Fitting a nanobody loop to a strand of a DGQHR domain protein

A phenylalanine sat on a short strand in the middle of this binding site, its ring within reach of both the nanobody's CDR3 loop and its framework. The target was a DGQHR domain-containing protein from Pseudomonadota, possibly a single domain of it, and the binder was a 122-residue nanobody. All structures and binding effects described here were predicted by computer, and none was measured in a laboratory.

Target sequence: MATEVIGTASRKKVVRTRKTTAYPALLMTQNKHRFYFTTIPVDDIFNYCFVARRDEDPGAGFQRALNESRADDIAAYLAVGTGSIPSNVVLSAQDNANFAYNRKTKSISFARETAAFLVLDGQHRLWGYQKCSVRHRVPVCSGQLIPDTALSFSSATAGASPSLN

Starting nanobody: QVQLVESGGGLVQAGGSLRLSCAASGLTSSNNDRGWFRQAPGKEREFVAAILWDGSTGYADSVKGRFTISRDNSKNTQYLQMNSLKPEDTAVYYCAASDGYSGGGLLIFDYWGQGTQVTVSS

The two are predicted to dock like this:
């Protein structure tokens, strides 16, 4: 949102920027991979995500090809106001995310940077929110630089549709 | 029908500079997002830089201050100026573009180039 005003101690230029946002998170470890489960207001996250479509690169991409009609259906479903989307959005934090876990507070934080997160699963849900005014706290599973093998497994589970079936 | 073609890659000494270009054809709108990605041997493709429809930019931390993304909408071309190159910048560089309808939030890169090799020798 709005950037804080530069501090009055201007002799030492103190810039109060939009600092890392912290979200309570549960850590899970599988085969040395760390995953963090949290909920995030969708407005706090979708501006910092990107989708890399993979329909011409099947070996590296497990993301379902984006379908605007499906995102429109999700936006319409959200606009009715009675449904829910409980499935995790799965994100891979990139180096500019400065993604961190604080063991003391049991929370994650990240920098609000362009393309901070690659979307591994949930791209239509995020796009659906972008297409409408409804805002929810969304469930998120995130990790730092999740490898391509995690992409494969995420695509296998991405067939779970939002409740619009 | 949409094609992105990278050029300007090559071999360069550490500390040197290169400018990559990516000419787009078949895009119907300049009101879109553009990006550069790279992939080093044995590594995952990683984000390098993006310039959004509103002119705002973002960079990977590893390239901030050294690389600059820009675009010339009259030529449907995007650029990556790479200065102070390091051996760790060695990779295939890919340009990407959105399909003109992704505004505001989620970046959706619909189109990808075939890549251009950048090799930085020490």
């Amino acid at each position: 949102m709005a950037t804080e005003v530069i501090g009055t101690a201007s002799r030492k230029k103190v810039v109060r920027t939009r600092k890392t946002t912290a979200y309570p998170a549960l850590l899970m470890t599988q085969n040395k991979h760390r995953f963090y489960f949290t909920t995030i207001p969708v407005d706090d996250i979708f501006n910092y995500c990107f989708v890399a479509r993979r329909d011409e690169d099947p070996g590296a991409g497990f993301q379902r090809a984006l379908n605007e009609s499906r995102a429109d259906d999700i936006a319409a479903y959200l606009a009715v106001g009675t449904g829910s989307i409980p499935s995790n959005v799965v994100l891979s934090a990139q180096d500019n995310a400065n993604f961190a876990y604080n063991r003391k507070t049991k929370s994650i934080s990240f920098a609000r940077e362009t393309a901070a997160f690659l979307v591994l699963d949930g791209q239509h849900r995020l796009w659906g929110y972008q297409k409408c005014s409804v805002r929810h706290r969304v469930p998120v599973c995130s990790g730092q630089l999740i490898p391509d093998t995690a992409l494969s497994f995420s695509s296998a589970t991405a067939g779970a549709s939002p409740s619009l079936n | 029908q949409v094609q992105l073609v990278e050029s300007g890659g090559g071999l360069v000494q550490a500390g040197g500079s290169l400018r990559l270009s990516c000419a787009a054809s078949g895009l119907t709108s300049s009101n879109n997002d553009r990006g550069w990605f790279r992939q080093a041997p044995g590594k995952e493709r990683e984000f390098v830089a993006a310039i959004l429809w509103d002119g705002s930019t973002g960079y990977a931390d590893s390239v901030k201050g050294r690389f600059t993304i820009s675009r010339d909408n009259s030529k449907n071309t995007q650029y990556l100026q790479m200065n102070s190159l390091k051996p760790e910048d060695t990779a295939v560089y890919y340009c990407a573009a959105s399909d003109g309808y992704s505004g505001g939030g989620l970046l959706i890169f619909d189109y990808w180039g075939q890549g251009t090799q950048v090799t930085v020798s020490s």

Residues are numbered sequentially along each chain, without an antibody numbering scheme. That phenylalanine was the target's Phe50. In the starting model, the binder's Leu107 and Phe109 lay along its strand, while Leu106 and Ile108 met the target's Trp127 on a nearby helix. Each round edited the working design, meaning the best one so far, and was compared with it.

Round 1. Changing leucine 106 to glycine in CDR3 was predicted to diminish binding sharply. The leucine had nestled among the target's Cys49, Val51, Leu126 and Trp127, with its backbone hydrogen bonded to Phe46 and Gln130. The variant could not be placed on the target with confidence. Glycine has no side chain to fill such a hydrophobic patch, and its flexibility may also have loosened the loop.

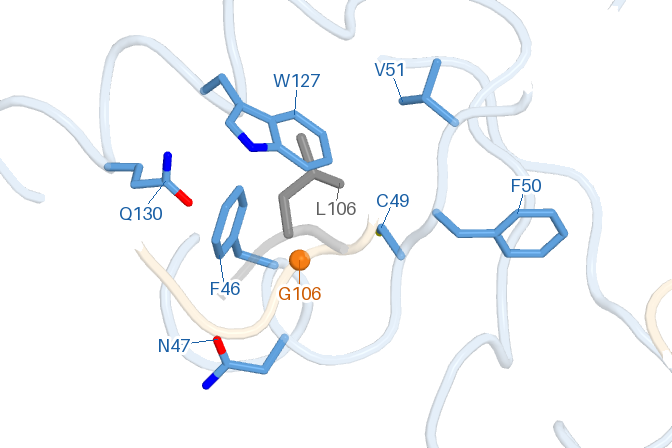
Leucine 106 to glycine near the target's Cys49, Val51 and Trp127, with the old side chain in gray, the new residue in orange and the target's residues in blue. The close-ups each come from a single predicted structure, whose polar contacts are dashed; only those that persist from model to model count as bonds in the text.

Round 2. Three CDR3 edits came together: tyrosine 101 to isoleucine, leucine 106 to phenylalanine and leucine 107 to phenylalanine. The variant underperformed badly in silico and gave no reliable pose. Tyr101 had made no lasting contact, but both leucines were central, with Leu107 resting on the target's Phe50 and Ala115 and pairing its backbone with Cys49 and Val51. Rigid rings may have fitted poorly there, though no single edit could be blamed.

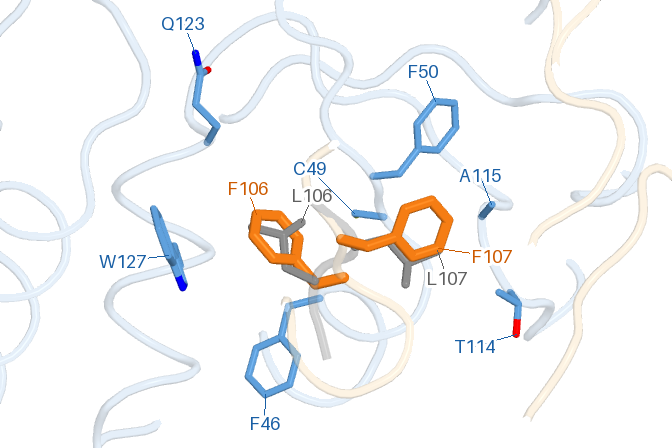
Leucines 106 and 107 to phenylalanine, with the target's Phe46, Phe50, Thr114 and Trp127.

Round 3. Tyrosine 101 to glutamine, tried alone, left predicted binding essentially unchanged. Neither side chain held a steady contact with the target, which suggested that the interface had little use for an aromatic ring at this CDR3 position. The starting design stayed in place.

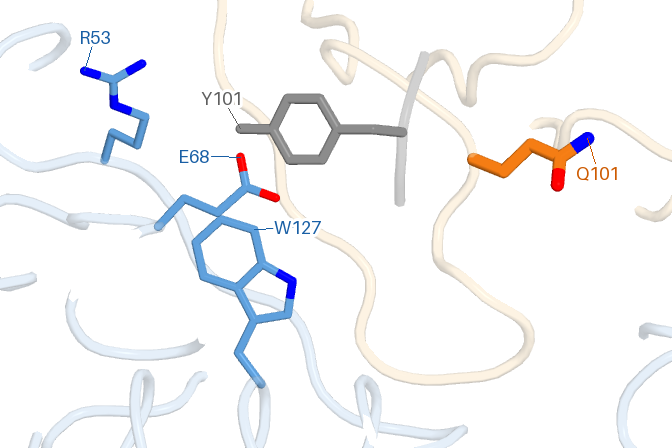
Tyrosine 101 to glutamine, with the target's Arg53, Glu68 and Trp127.

Round 4. Serine 98 to threonine, aspartate 99 to glutamate and tyrosine 101 to serine were combined in CDR3. The result was a better predicted binder and became the working design. None of these positions touched the target consistently before or after, so the contacts did not explain the gain. A change in the loop's preferred shape was one possibility, and the credit belonged to the set as a whole.

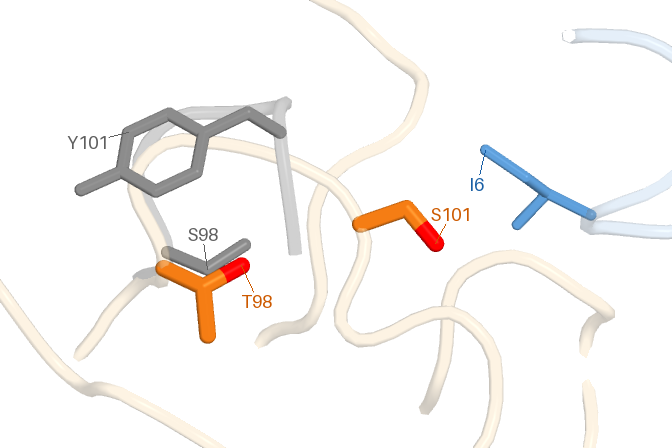
Tyrosine 101 to serine and serine 98 to threonine, with the old binder overlaid on the new pose and the target's Ile6 drawn.

Round 5. For isoleucine 108 to lysine, also in CDR3, the predicted effect was strongly negative. The isoleucine had leaned against the target's Leu66 and Trp127, and with lysine no dependable pose emerged. A charged amine is costly to pull out of water, and these nonpolar neighbors probably offered too little in return.

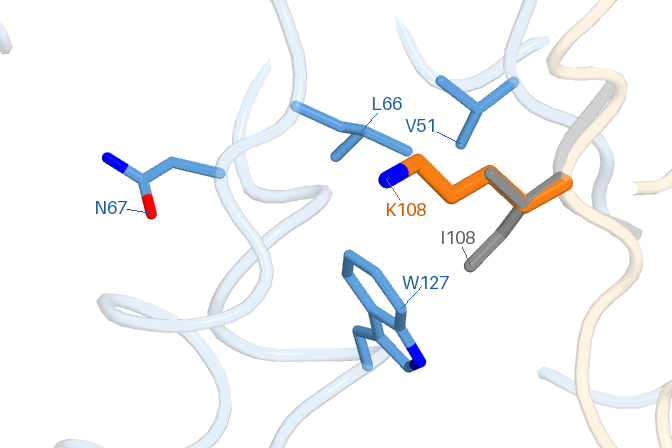
Isoleucine 108 to lysine, overlaid on the earlier design's pose beside the target's Val51, Leu66 and Trp127.

Round 6. Aspartate 110 to alanine, near the end of CDR3, was predicted to boost binding, and the edit was carried forward. The aspartate had rested against the target's Arg53, and had formed a salt bridge with it in the starting model. Alanine made no steady contact at all. The contacts alone could not account for the improvement, but the carboxylate may have cost more in lost hydration or loop strain than the arginine repaid.

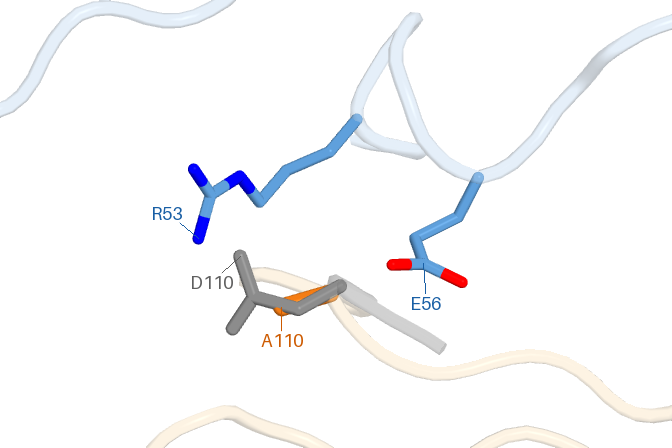
Aspartate 110 to alanine, with the target's Arg53 and Glu56.

Round 7. Leucine 107 to phenylalanine, this time by itself, made a much poorer predicted binder. The backbone still paired with the target's Cys49 and Val51, and the new ring kept the contact with Phe50 while also reaching Thr114. With nothing visibly lost, the likeliest inference was crowding, since a broad, flat ring is harder to accommodate than a branched leucine.

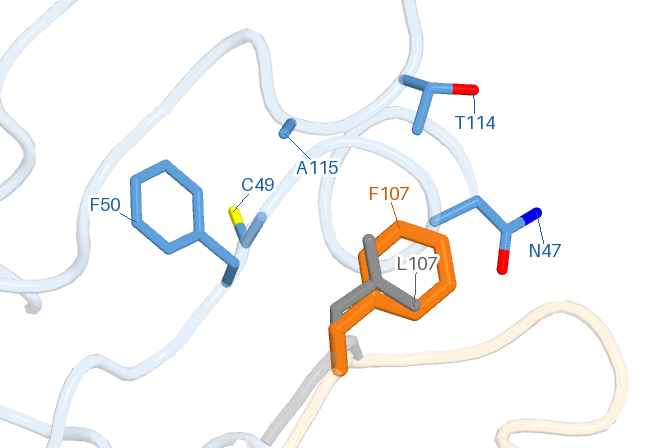
Leucine 107 to phenylalanine, with the target's Cys49, Phe50, Thr114 and Ala115.

Round 8. Tyrosine 59 to glycine in CDR2 accompanied glutamate 99 to methionine and alanine 110 to arginine in CDR3. Together they performed about as well as the working design in silico and were not kept. Met99 reached the target's Trp127, Arg110 formed a salt bridge with Asp55, and the backbone of the binder's Gly105 bonded to Asn47. Position 59, meanwhile, lost its backbone hydrogen bond to the target's Asn96. Gains and losses may have canceled, or each may have mattered little.

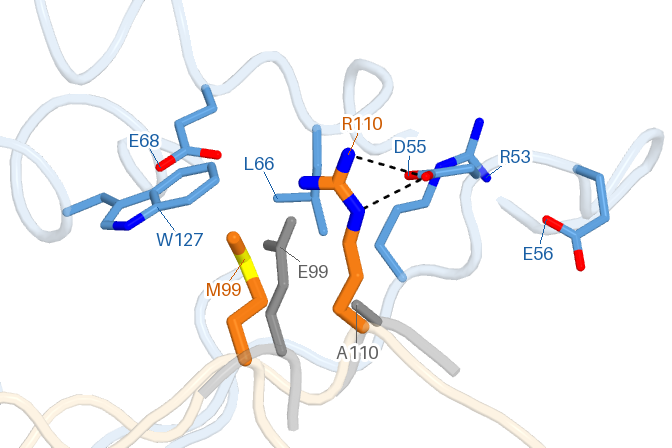
Alanine 110 to arginine and glutamate 99 to methionine, with the target's Arg53, Asp55, Glu68 and Trp127.

Round 9. The predicted effect of leucine 107 to glycine was large and negative. Leucine had covered the target's Phe50 while its backbone paired with Cys49 and Val51, but the glycine variant found no convincing position. Glycine can make the same backbone bonds in principle, so the side chain probably helped hold them in register. Taken with round 7, this pointed to a space suited to a medium-sized hydrophobic residue.

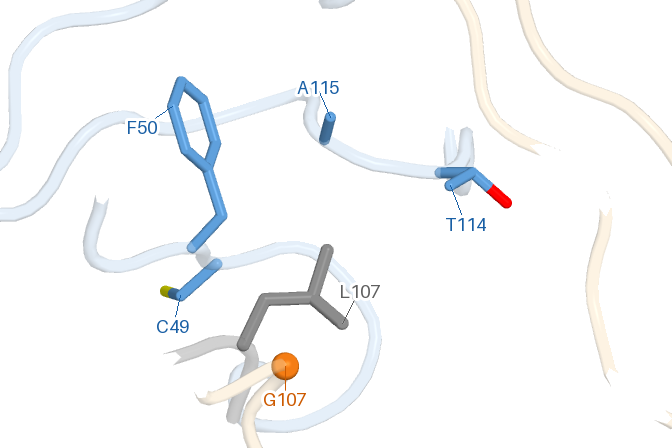
Leucine 107 to glycine, with the target's Cys49, Phe50, Thr114 and Ala115.

Round 10. Phenylalanine 109 to proline in CDR3 underperformed in silico. The phenylalanine had packed against the target's Phe50 and made a backbone hydrogen bond with Val51, which proline only grazed. Proline lacks both an aromatic ring and an amide hydrogen, making it a likely misfit for strand pairing here. The pose shifted, and the binder's Asp61 and Ser62 lost their hydrogen bonds to the target's Asp95. New links from the binder's Glu99 to Arg64 and from its Gly105 to Asn47 apparently did not compensate.

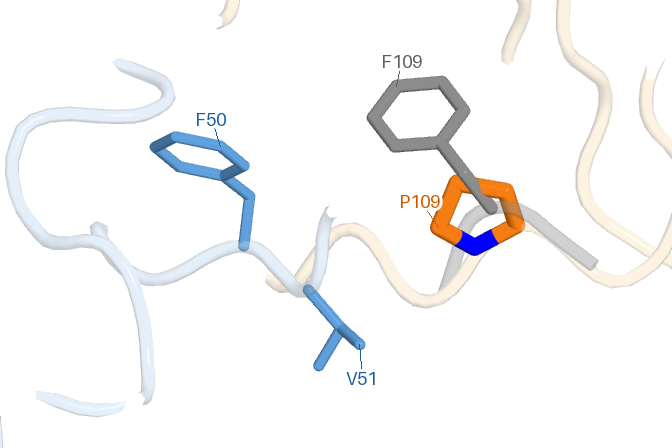
Phenylalanine 109 to proline, with the target's Phe50 and Val51.

Round 11. Leucine 52 to glutamine in CDR2 was joined by leucine 106 to methionine and alanine 110 to tryptophan in CDR3. The predicted effect was neutral, and the working design stood. Position 52 only brushed the target's Thr114 either way. Met106 preserved leucine's backbone bonds and its packing, apart from Phe50, as might be expected of a flexible hydrophobic chain of similar size. Trp110 spread over the target's Arg53, Arg64 and Asn67, and the binder's Trp112 reached Arg54, yet the wider interface brought no net computed benefit.

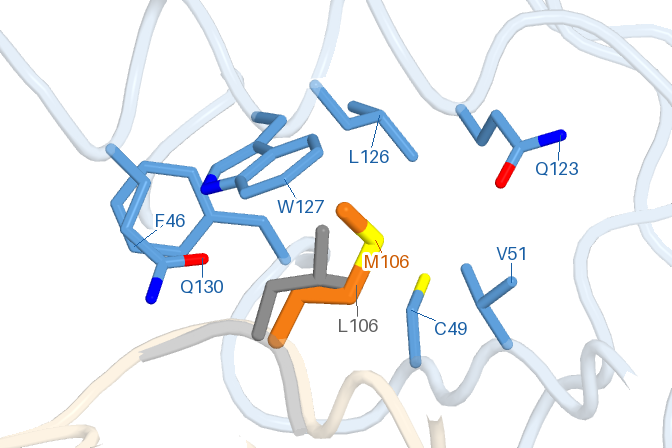
Leucine 106 to methionine, with the target's Phe46, Cys49, Val51, Leu126 and Trp127.

Round 12. Alanine 50 to glutamine in CDR2 was predicted to diminish binding greatly. The alanine had scarcely reached the target's Thr114, whereas glutamine pressed against it. The binder's Tyr59 and Asp61 lost their backbone hydrogen bonds to Asn96 and Asp95, and its Glu46 came near the like-charged Asp95. The longer side chain seemed to act as a wedge, disturbing the way this face of the nanobody sat.

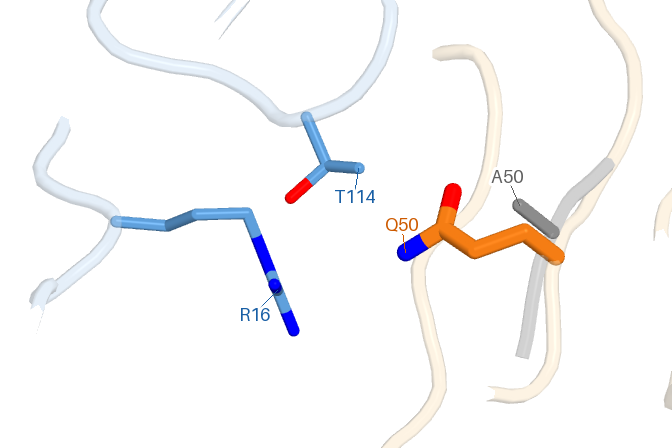
The binder's alanine 50 to glutamine, with the target's Arg16 and Thr114.

Round 13. Glycine 58 to asparagine, another CDR2 edit, gave a far poorer predicted binder. Asparagine turned a glancing contact with the target's Thr114 into close packing and a hydrogen bond. However, the binder's Tyr59 lost its bond to Asn96, and Asp61 no longer packed against Asp95. As in round 12, added bulk facing Thr114 appeared to displace neighboring contacts, though glycine's backbone freedom may also have mattered.

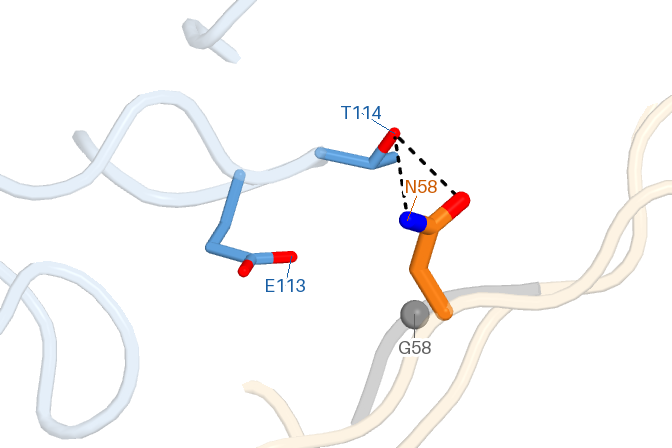
Glycine 58 to asparagine, with the target's Glu113 and Thr114.

Round 14. Glutamate 99 to aspartate, which restored the original CDR3 residue, outperformed the working design in silico and replaced it. Glutamate had made no steady contact, and aspartate sat near the target's Glu68, a like charge that was unlikely to help. The gain more plausibly came from an accompanying shift in pose. The target's Arg11 acquired a salt bridge with the binder's Asp33, a backbone hydrogen bond with Asn31 and packing from Trp53, while Leu106 gave up its packing on the target's Val51.

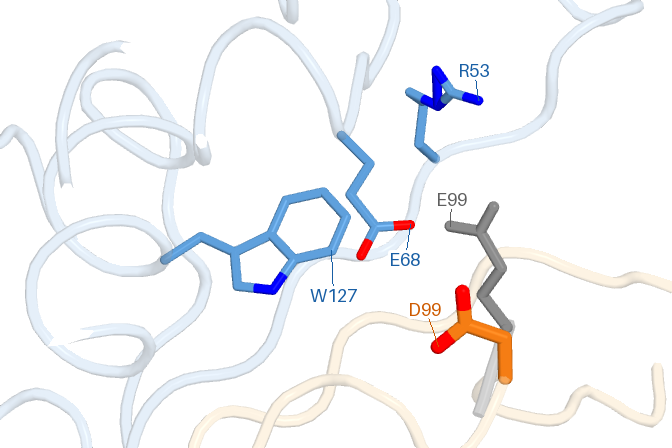
Glutamate 99 to aspartate, with the target's Arg53, Glu68 and Trp127.

Round 15. Leucine 106 to glycine was tried on the updated working design, and the predicted effect was again strongly negative. Leucine's backbone bonds and its packing on the target's Cys49, Leu126, Trp127 and Gln130 gave way to faint contact with Phe46, Asn47 and Cys49. The binder's Gly105 also lost its bond to Gln130, and Phe109 came off Phe50. This leucine seemed to anchor its neighbors as well as itself.

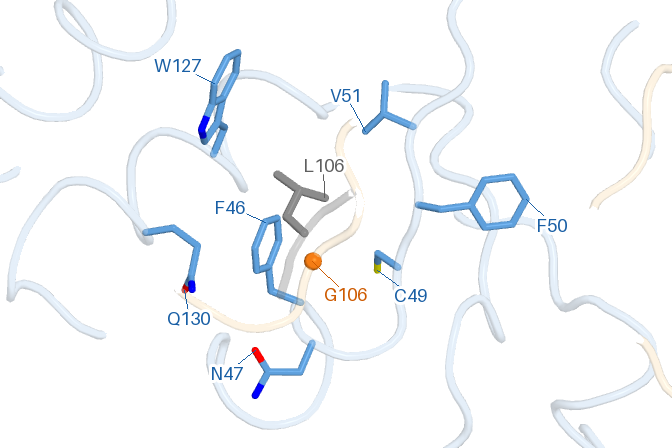
Leucine 106 to glycine, with the target's Phe46, Asn47, Cys49, Trp127 and Gln130.

Round 16. Tyrosine 59 to arginine in CDR2 made no appreciable difference to predicted binding and was not adopted. Tyrosine had by now only skimmed the target's Asn96, and the arginine variant regained a backbone hydrogen bond to it. Such a bond needs no particular side chain, which may explain why very different residues were tolerated here.

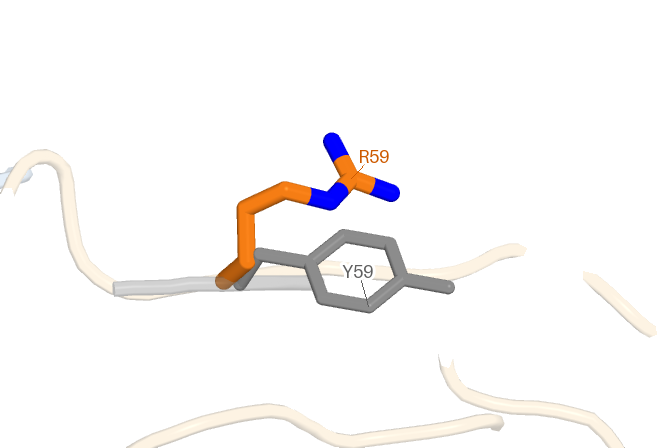
Tyrosine 59 to arginine, with no target residue close enough to be drawn.

Round 17. Alanine 110 to aspartate, the reverse of round 6, was predicted to diminish binding. Where alanine had hardly touched the target's Arg53, aspartate packed against it and formed a salt bridge. The binder's Asp99 also moved away from the target's Glu68. Both changes looked favorable, so the contacts did not explain the loss, but the swap had now favored alanine in both directions.

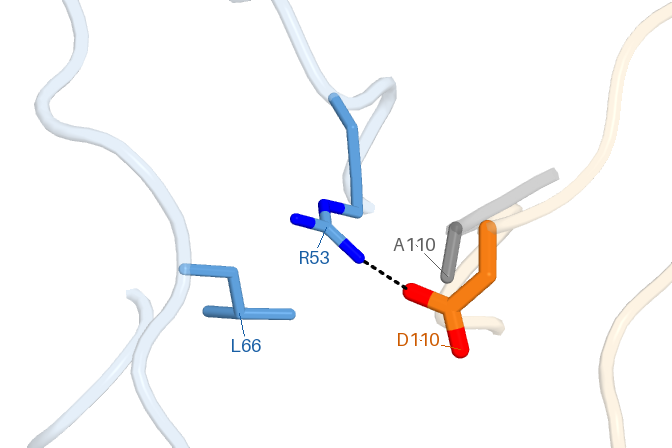
Alanine 110 to aspartate, with the target's Arg53 and Leu66.

Round 18. With threonine 57 to isoleucine in CDR2, predicted binding stayed level, and the working design was retained. Threonine's slight contact with the target's Thr114 disappeared, while the binder's Leu52 settled against that residue. Leu106 stopped packing on the target's Gln130, and Asp99 drew away from Glu68. These looked like minor adjustments around a peripheral position.

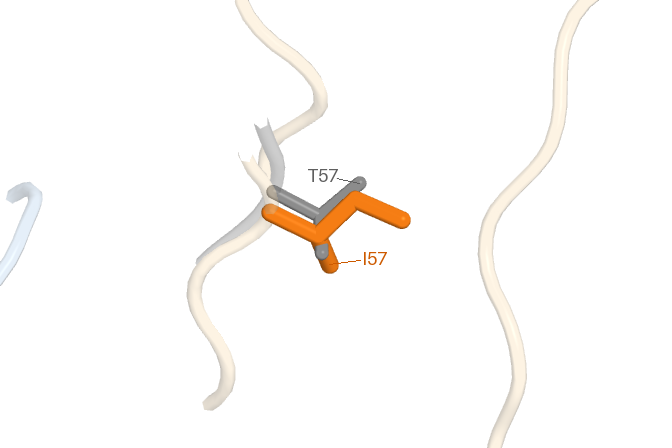
Threonine 57 to isoleucine, with no target residue near enough to be shown.

The best design overall came from round 14. It was a far better predicted binder than the starting nanobody, with a confidently modelled interface. It differed by only three edits: serine 98 to threonine, tyrosine 101 to serine and aspartate 110 to alanine.

Final nanobody: QVQLVESGGGLVQAGGSLRLSCAASGLTSSNNDRGWFRQAPGKEREFVAAILWDGSTGYADSVKGRFTISRDNSKNTQYLQMNSLKPEDTAVYYCAATDGSSGGGLLIFAYWGQGTQVTVSS

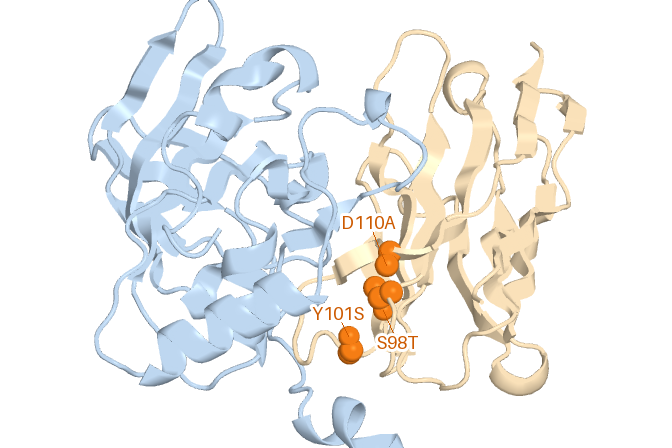
The whole final complex, with the target in pale blue, the binder in pale orange and the side chains that differ from the start as orange spheres.

For this target, the predictions favored a hydrophobic stretch at binder positions 106 to 109, with its backbone paired to the target's strand from Cys49 to Val51. They favored leucine at 106 against Leu126 and Trp127, with methionine tolerated in one combination. They also favored leucine at 107 and phenylalanine at 109 over Phe50, and nonpolar isoleucine at 108 against Leu66 and Trp127. Glycine at 106 or 107, phenylalanine at 107, lysine at 108 and proline at 109 all lowered predicted binding.

Around that core, the binder's framework residues Phe37 and Phe47 helped cover Phe50, and its Asn31, Asp33 and Trp53 held the target's Arg11, although none of these was edited. The predictions favored keeping the binder's Ala50 and Gly58 small opposite Thr114, and preferred aspartate to glutamate at 99 once Thr98 and Ser101 were present. Positions 57, 59 and 101 appeared more forgiving. At 110 they favored alanine over aspartate, even though aspartate could form a salt bridge with the target's Arg53.